Biochemist: The starting design is a nanobody against a membrane protein from Yersiniaceae, possibly just one domain of it.

The nanobody sequence is: QVQLQESGGGLVQPGGSLRLSCAASGFTSDDAIMSWVRQAPGEGREWVSSIIISDGSTYYADSVKGRFTIARDNVKNTLYLLMDSLKSDDTAVYYCARFDLRRNTRSWGQGTQVTVSS

The target sequence is: MPFFYLQIRKNHLTLKNLDSQKVVSGTANFSTERLLIGEFFIAEACLYPLVSQVLPGFINQLKRRCLRTHILIHAQEMLEGGVSQVEQRIMREFTVPSFPKGYHSLYAAPQTLSDDAVKRIILMGSETLLTAADLKI

Predicted structure:
């Protein structure tokens, strides 16, 4: 069951497969002045092609739809004043076409996490947004 | 409706052992991750150990590797945490958690206190 680390910065997505260590990135105009994910469908379209680049080549589209995955969604910018429930839902939902069987954890902090920290957050799991103050990593 | 009930906590001397239990009921599938998470007063939550129910894979925090063992009794639907070589730093409330992978929901137990003191 693969573990993924999705980092979101302004107009920039980085996706890492923690099992293979493959890292890919993409850019698109999905951020606005007020929202990290402001253009929902542009963010979806930015993420979708990255997934095939971090999966083994033998994973076809049917297997991809049934593939259970663990994903940390990590917002790294536009964190002032906190991340609202609406923004949290958007960050989960734009990933659904890319990871239809994905289990999502949300984390908000400016610092990039180590692979071990990512796995710990995913395995602990939470229905709510986590920040550095919520965890003893 | 998932229900989780922890037991087995208590007071123990450094170097001692405890077995925590978590009785699970009310779930409709075995598609889950079960975890032990601990929290000491004034600190954030600390993940301890997990088991992926579908394939039996186990994971441990570095702070407990070699000392703690997570195990599951499929017949009784009970999760265990076998704790050996306990240290004062292990003092915390220990929670059992079940993450339902089909419904994308999490359930928590009420917690059991472990105190390691001489």
């Amino acid at each position: 069951m693969p573990f993924f680390y999705l980092q979101i910065r302004k107009n920039h997505l980085t996706l890492k497969n923690l099992d293979s260590q493959k890292v890919v990135s993409g850019t698109a105009n999905f951020s606005t002045e007020r929202l990290l994910i402001g253009e929902f469908f542009i963010a979806e379209a930015c993420l979708y092609p990255l997934v095939s680049q971090v999966l083994p080549g033998f994973i076809n589209q049917l297997k991809r739809r049934c593939l259970r995955t663990h994903i940390l969604i990590h917002a790294q910018e536009m964190l002032e004043g906190g991340v609202s429930q609406v923004e949290q839902r958007i960050m989960r939902e734009f990933t659904v076409p890319s990871f239809p069987k994905g289990y999502h954890s949300l984390y908000a902090a400016p610092q990039t996490l180590s692979d071990d920290a990512v796995k710990r957050i995913i395995l602990m799991g939470s229905e709510t947004l986590l920040t550095a103050a919520d965890l003893k990593i | 409706q998932v229900q989780l009930q922890e037991s087995g906590g208590g007071l123990v001397q450094p170097g001692g052992s405890l077995r925590l239990s978590c009785a699970a009921s009310g779930f409709t599938s075995d598609d889950a991750i079960m975890s032990w998470v601990r929290q000491a007063p004034g600190e954030g939550r600390e993940w301890v150990s997990s088991i992926i129910i579908s394939d039996g894979s186990t994971y441990y925090a570095d702070s407990v590797k070699g000392r703690f063992t997570i195990a599951r009794d499929n017949v009784k639907n009970t999760l265990y945490l076998l704790m050996d070589s306990l240290k004062s730093d292990d003092t915390a409330v220990y929670y059992c958690a079940r993450f339902d992978l089909r419904r994308n929901t999490r359930s928590w137990g009420q917690g059991t206190q472990v105190t390691v003191s001489s």

How does it sit?

Structural biologist: Every structure and outcome here is computed, and none comes from an assay. Numbering runs sequentially along each chain, without an antibody scheme. The binder's Trp47, Ser50 and Tyr59 gather around target Leu123, whose backbone hydrogen-bonds to binder Ser35. Framework Arg45 pairs its backbone with target Asp134 and Lys136, while binder Asp31, Glu43 and Asp62 form salt bridges with target Arg68, Lys136 and Arg120, respectively. In the binder's CDR3 loop, Phe99 and Leu101 lean on target Tyr103, and Arg106 lies along target Met124 to Glu127.

Biochemist: Taking the best design so far as the reference, what does binder Leu101 to Met do?

Structural biologist: It ranks about the same, so Leu stays. Leu rests on target Tyr103 and hydrogen-bonds to it through the backbone, whereas Met meets target Met1 and His70, apparently an even trade.

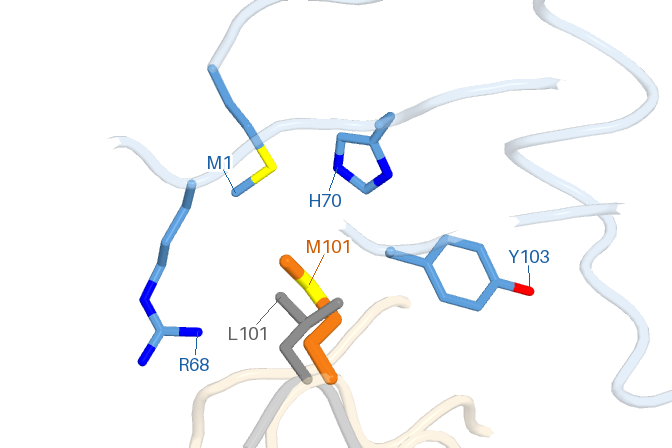
Leu101 to Met, with the old side chain gray, the new one orange, and target Met1, Arg68, His70 and Tyr103 blue. The close-ups each come from a single predicted structure, whose polar contacts are dashed; only those that persist from model to model count as bonds in the text.

Biochemist: And Phe99 to Gln, in the same loop?

Structural biologist: Predicted affinity increases, and this variant becomes the reference. The ring's packing against target Tyr103 gives way to light contact with Met124 and Gly125, and binder Asn104 gains a hydrogen bond to target His104. A polar amide may suit the nearby target backbone better.

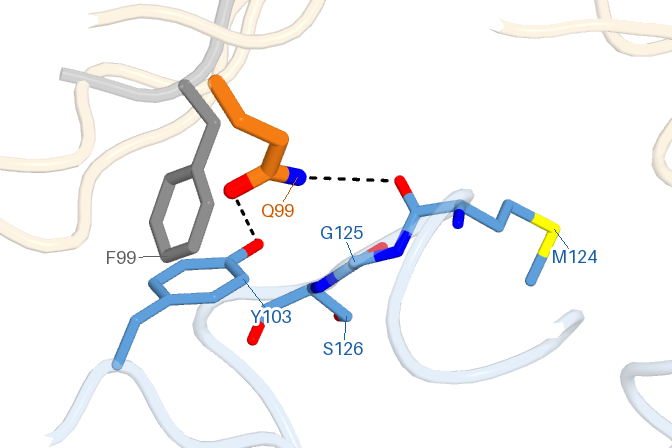
Phe99 to Gln beside target Tyr103, Met124, Gly125 and Ser126.

Biochemist: What about Asp31 to Asn in CDR1 with Thr105 to Glu in CDR3?

Structural biologist: The pair ranks worse and is dropped. Neutral Asn only grazes target Arg68, where Asp makes a salt bridge, and position 105 loses its faint contact with target Glu127. The missing bridge or repulsion between the glutamates could be responsible.

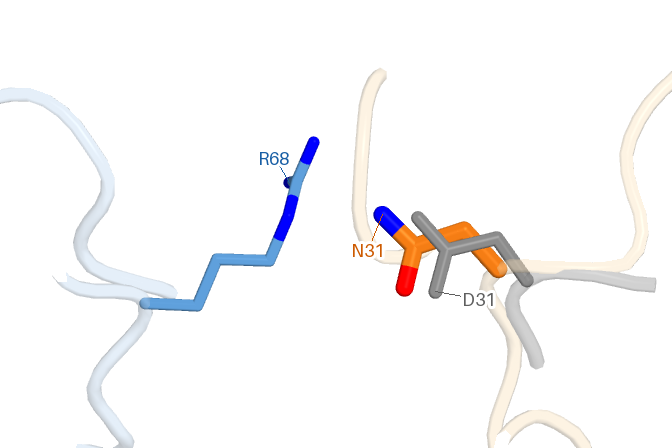
Asp31 to Asn with target Arg68.

Biochemist: And Thr105 to His alone?

Structural biologist: Computed binding holds level, and the reference stands. His makes no lasting contact, binder Leu101 reaches target Arg68, and binder Asn104 loses its hydrogen bond. Neither that bond nor Thr's brush with target Glu127 seems essential.

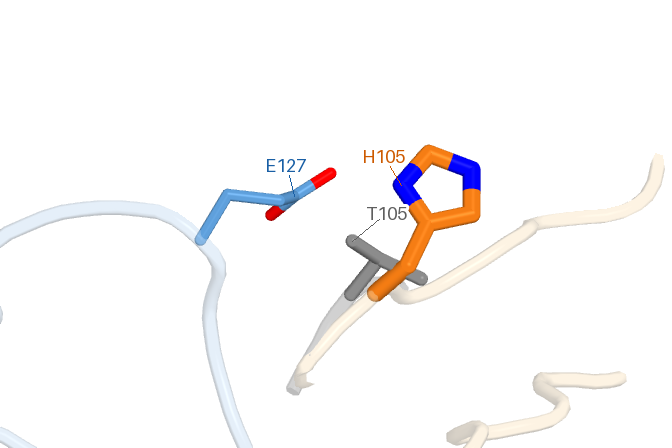
Thr105 to His with target Glu127.

Biochemist: How does Ile52 to Val fare in CDR2?

Structural biologist: Its rank is essentially unchanged, so Ile remains. The shorter side chain lets go of target Met1, suggesting that this contact contributes little.

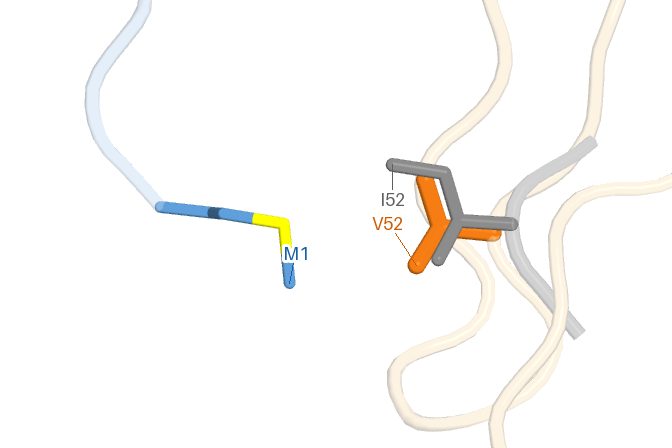
Ile52 to Val with target Met1.

Biochemist: What happens with Ser50 to Arg in CDR2 plus Arg106 to Ser?

Structural biologist: Computed binding goes down sharply, and neither is kept. In the reference, Ser50 nestles against target Leu123, and Arg106 hydrogen-bonds to the backbone of target Met124 and Gly125. The variant cannot be placed reliably, so crowding at 50 and lost bonds at 106 are only possibilities.

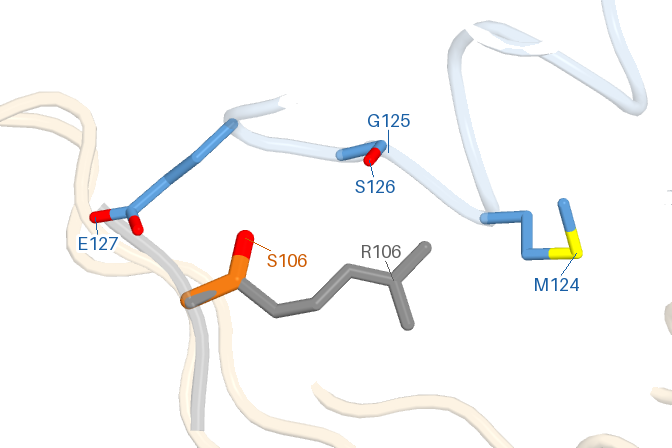
Arg106 to Ser, overlaid on the reference pose, with target Met124 through Glu127.

Biochemist: And Asp31 to Trp with Asn104 to Thr?

Structural biologist: That variant underperforms in silico and is set aside. Trp lies against target Arg68 but cannot form the salt bridge, and Thr loses the hydrogen bond to target His104. Both variants lacking the acid at 31 fall back, which suggests the charge matters, though neither isolates it.

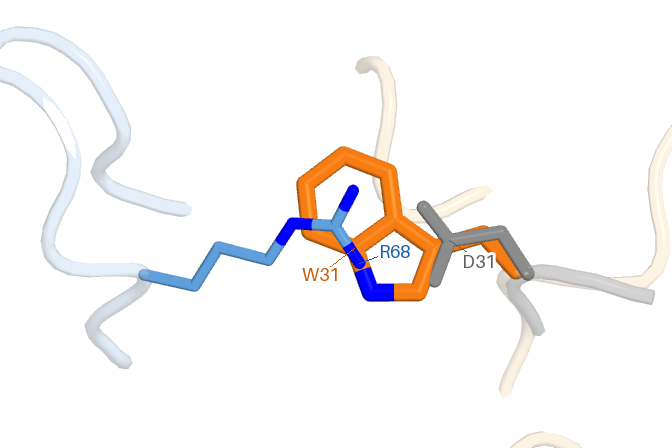
Asp31 to Trp with target Arg68.

Biochemist: What about Asp30 to Ser in CDR1 with Arg106 to Leu?

Structural biologist: It ranks better, and both substitutions enter the reference. Position 30 has no stable contact either way. Leu gives up Arg's bonds to the target backbone but lies along Gly125, Ser126 and Glu127, keeping its own backbone bond to Glu127. Binder Gln99 now hydrogen-bonds to the backbone of target Ile122 and Leu123, while binder Arg102 approaches target Arg68. The loop may be seated better, but neither substitution can take sole credit.

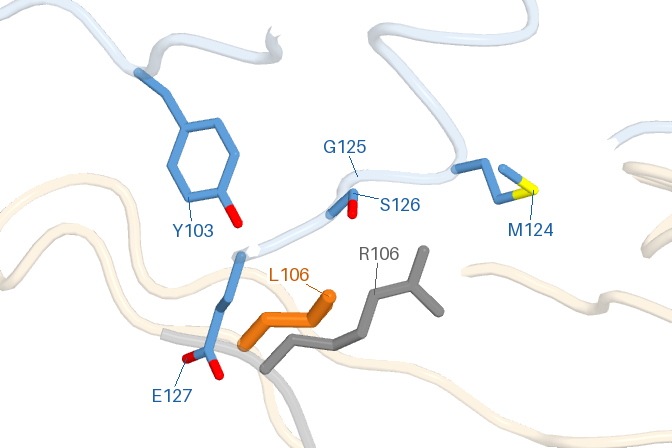
Arg106 to Leu with target Tyr103 and Met124 through Glu127.

Biochemist: And Ser50 to Phe by itself?

Structural biologist: Predicted affinity decreases steeply, so Ser stays. No trustworthy pose emerges. Since Ser sits directly against target Leu123, there is probably no room for bulk, which would also fit the variant carrying Arg50.

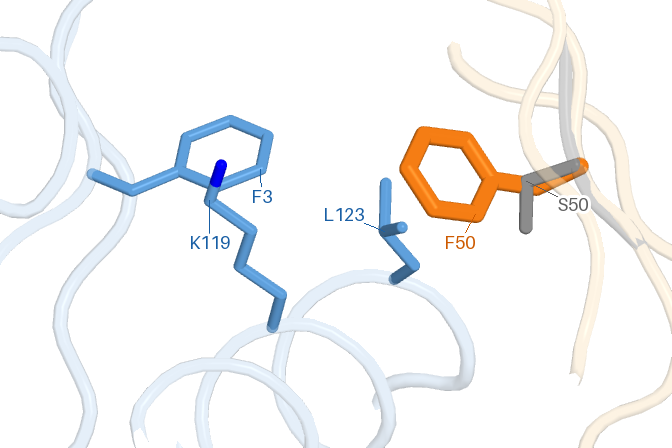
Ser50 to Phe, overlaid on the reference pose, with target Phe3, Lys119 and Leu123.

Biochemist: What do Gln99 to Phe and Arg103 to Thr do together in CDR3?

Structural biologist: They rank far worse and are discarded. The binder adopts another pose, with Phe against target Ile59, Leu62 and Lys63. Binder position 103 has no steady contact before or after. Phe cannot make Gln's hydrogen bonds to target Ile122 and Leu123, a plausible cause, although the starting design occupies the original site with Phe99.

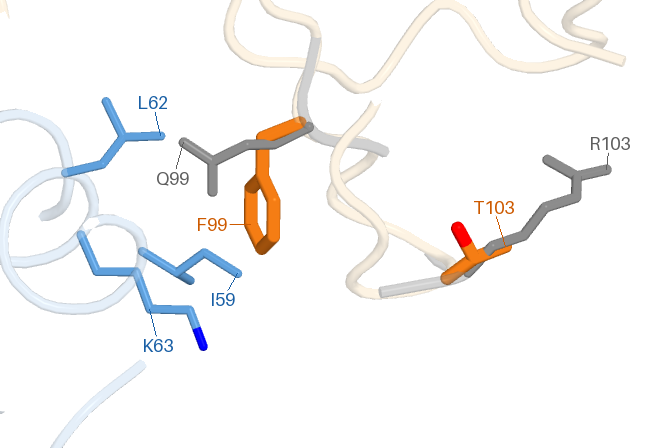
Gln99 to Phe and Arg103 to Thr, with the reference overlaid on the variant's pose, beside target Ile59, Leu62 and Lys63.

Biochemist: How about Arg102 to Glu, also in CDR3?

Structural biologist: Computed binding goes up, making this the reference. Arg places a positive charge near target Arg68. Glu hardly contacts that residue, so the gain probably reflects relief of repulsion, perhaps with some attraction at a distance.

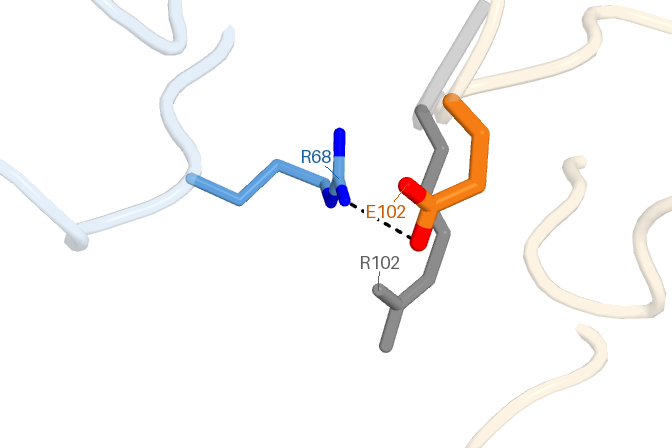
Arg102 to Glu with target Arg68.

Biochemist: And Asp31 to Glu?

Structural biologist: Predicted affinity is about the same, and Asp is retained. The longer acid preserves the salt bridge to target Arg68, consistent with charge mattering more than length.

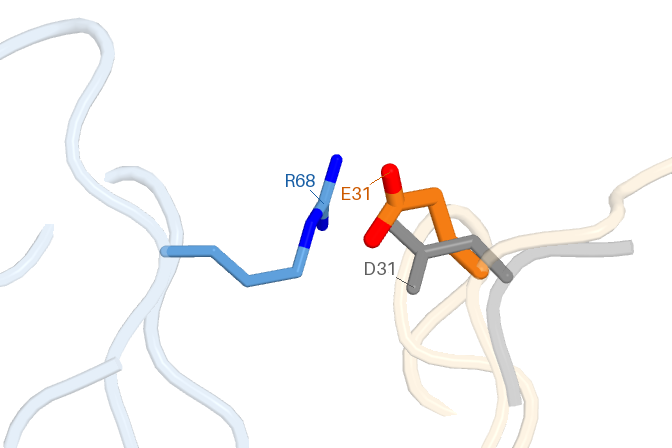
Asp31 to Glu with target Arg68.

Biochemist: What about Ser35 to Val in CDR1 with Gln99 to Phe?

Structural biologist: This pair underperforms badly in silico, leaving the reference in place. Ser and Gln both hydrogen-bond to the backbone of target Leu123, which neither new side chain can do. The binder shifts, with Val on target Leu62 and Phe on Ile59, Leu62 and Lys63. Losing those polar anchors may release it from its site.

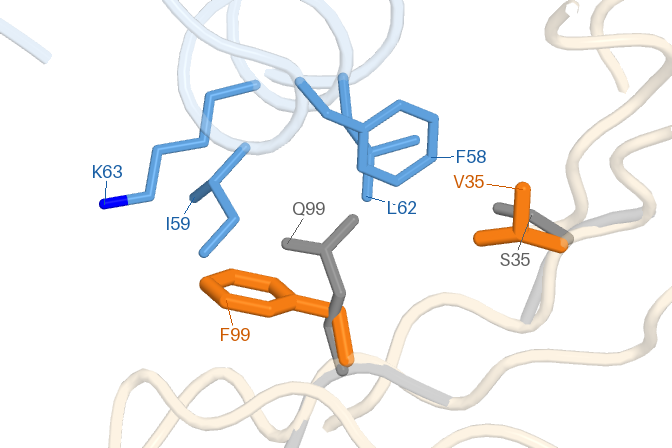
Ser35 to Val and Gln99 to Phe, with the reference overlaid on the variant's pose, beside target Phe58, Ile59, Leu62 and Lys63.

Biochemist: And Glu102 to Asp?

Structural biologist: It ranks level, so Glu remains. Asp turns a glancing contact with target Arg68 into a salt bridge, but binder Asp31 stops packing against that arginine. Either acid appears to serve.

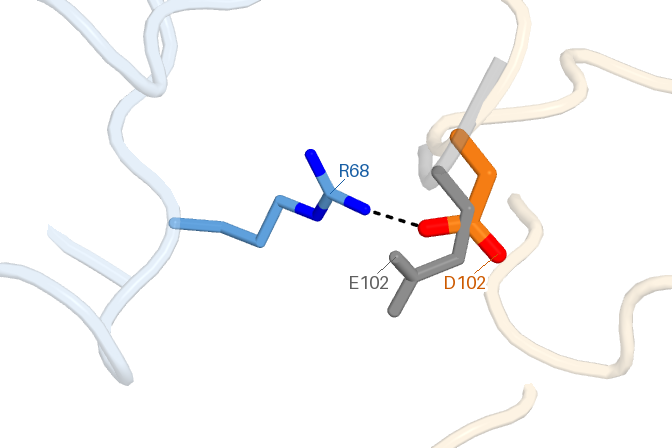
Glu102 to Asp with target Arg68.

Biochemist: What comes of Asn104 to Ala with Leu106 to Phe?

Structural biologist: The variant outperforms the reference in silico and replaces it. Asn rests on target Tyr103, while Ala only skims it and Gly102. Phe loses the backbone bond to target Glu127 but covers the same stretch as Leu and also reaches Tyr103. Binder Leu101 leaves target Met1 to pack and pair backbones with target Gly102, and binder Ser50 gains a hydrogen bond to the backbone of target Leu123. The ring may use room that Ala frees, but their effects are not separated.

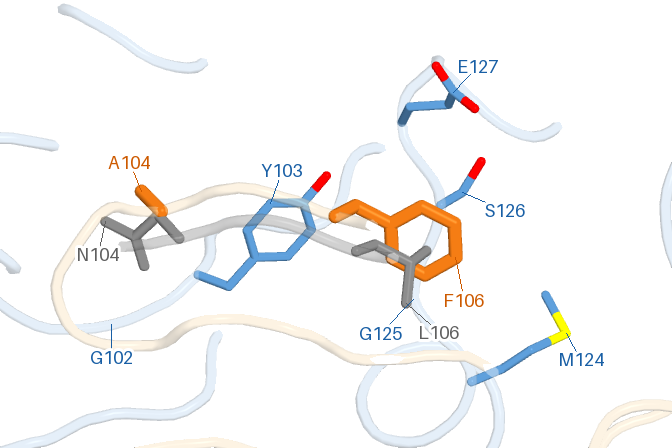
Asn104 to Ala and Leu106 to Phe with target Gly102, Tyr103 and Met124 through Glu127.

Biochemist: And Gln99 to Arg with Phe106 to Leu?

Structural biologist: Computed binding goes down a long way, and both are rejected. Arg keeps the bond to target Ile122 but loses the one to Leu123, and Leu falls short of target Tyr103. The contacts just gained by binder Ser50 and Leu101 vanish too. Leu106 serves in earlier references, so I suspect Arg fits poorly, though this pair cannot prove it.

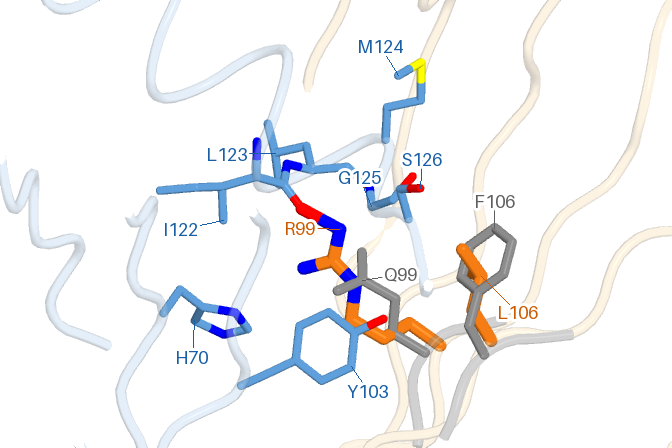
Gln99 to Arg and Phe106 to Leu with target His70, Tyr103 and Ile122 through Ser126.

Biochemist: What does Tyr59 to Phe do in CDR2?

Structural biologist: Predicted affinity barely moves, and Tyr stays. Either ring rests on target Leu123, so the hydroxyl looks dispensable.

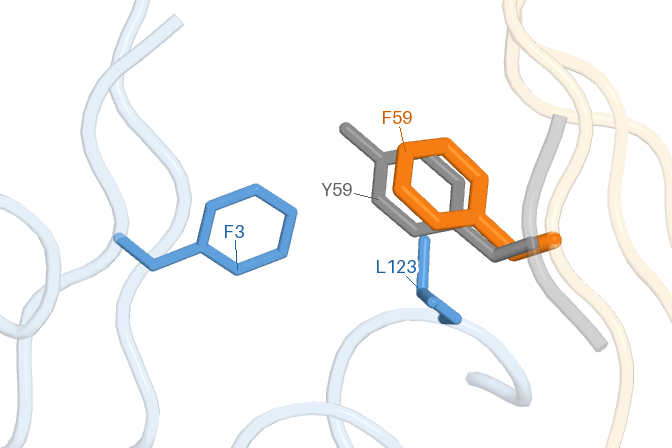
Tyr59 to Phe with target Phe3 and Leu123.

Biochemist: And Leu101 to Val?

Structural biologist: It ranks about equally and is not adopted. Val keeps the backbone pairing with target Gly102 while exchanging target Tyr103 for Arg68 and Lys101. Binder Glu102 gains a salt bridge to target Lys101, and binder Gln99 loses its packing against target Gly125. These changes may cancel.

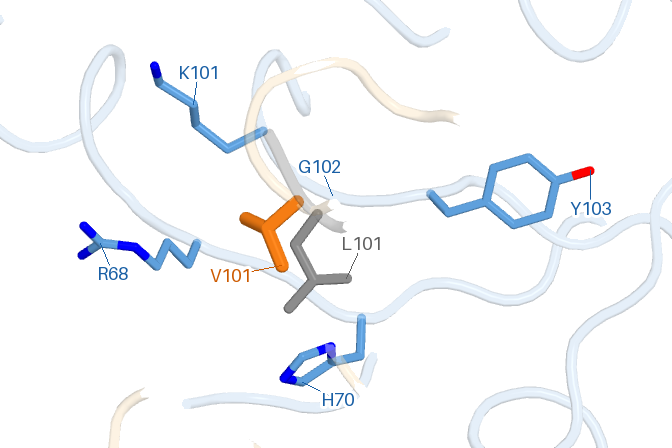
Leu101 to Val with target Arg68, His70, Lys101, Gly102 and Tyr103.

Biochemist: Which design is best overall?

Structural biologist: The one carrying Asp30 to Ser, Phe99 to Gln, Arg102 to Glu, Asn104 to Ala and Arg106 to Phe. It ranks far better than the start, and its interface is predicted with confidence.

Its sequence is: QVQLQESGGGLVQPGGSLRLSCAASGFTSSDAIMSWVRQAPGEGREWVSSIIISDGSTYYADSVKGRFTIARDNVKNTLYLLMDSLKSDDTAVYYCARQDLERATFSWGQGTQVTVSS

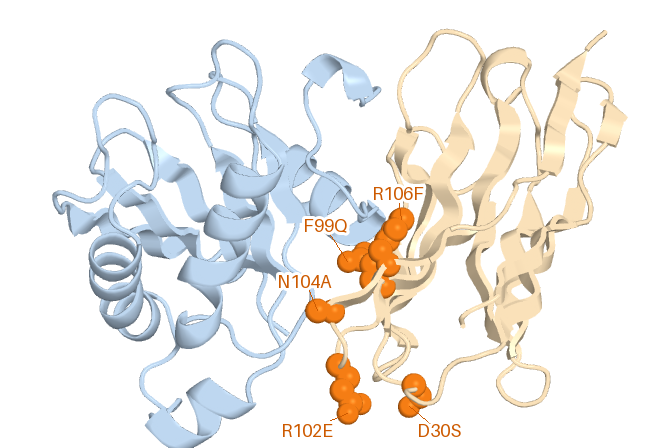
The final complex, with the target pale blue, the binder pale orange and the substituted side chains as orange spheres.

Biochemist: So what does this target want from a binder?

Structural biologist: The predictions favor surrounding target Leu123 and Met124 with nonpolar side chains, here binder Ile33, Val37, Trp47 and an aromatic at 59, while Ser35, Ser50 and Gln99 hydrogen-bond to the target backbone at Leu123. Near target Arg68, they favor acids of either length at binder positions 31 and 102. Binder Phe106, paired with a small Ala104, spans target Tyr103 and Gly125 to Glu127, and binder position 101 accepts several hydrophobic side chains. Framework Glu43, Arg45 and Glu46 engage target Lys136, though no variant tests them. The predictions disfavor bulk at binder position 50, a positive charge at 102 and Phe at 99. Less certainly, since the evidence comes from paired substitutions, they also disfavor Arg99, Val35 and a neutral residue at 31.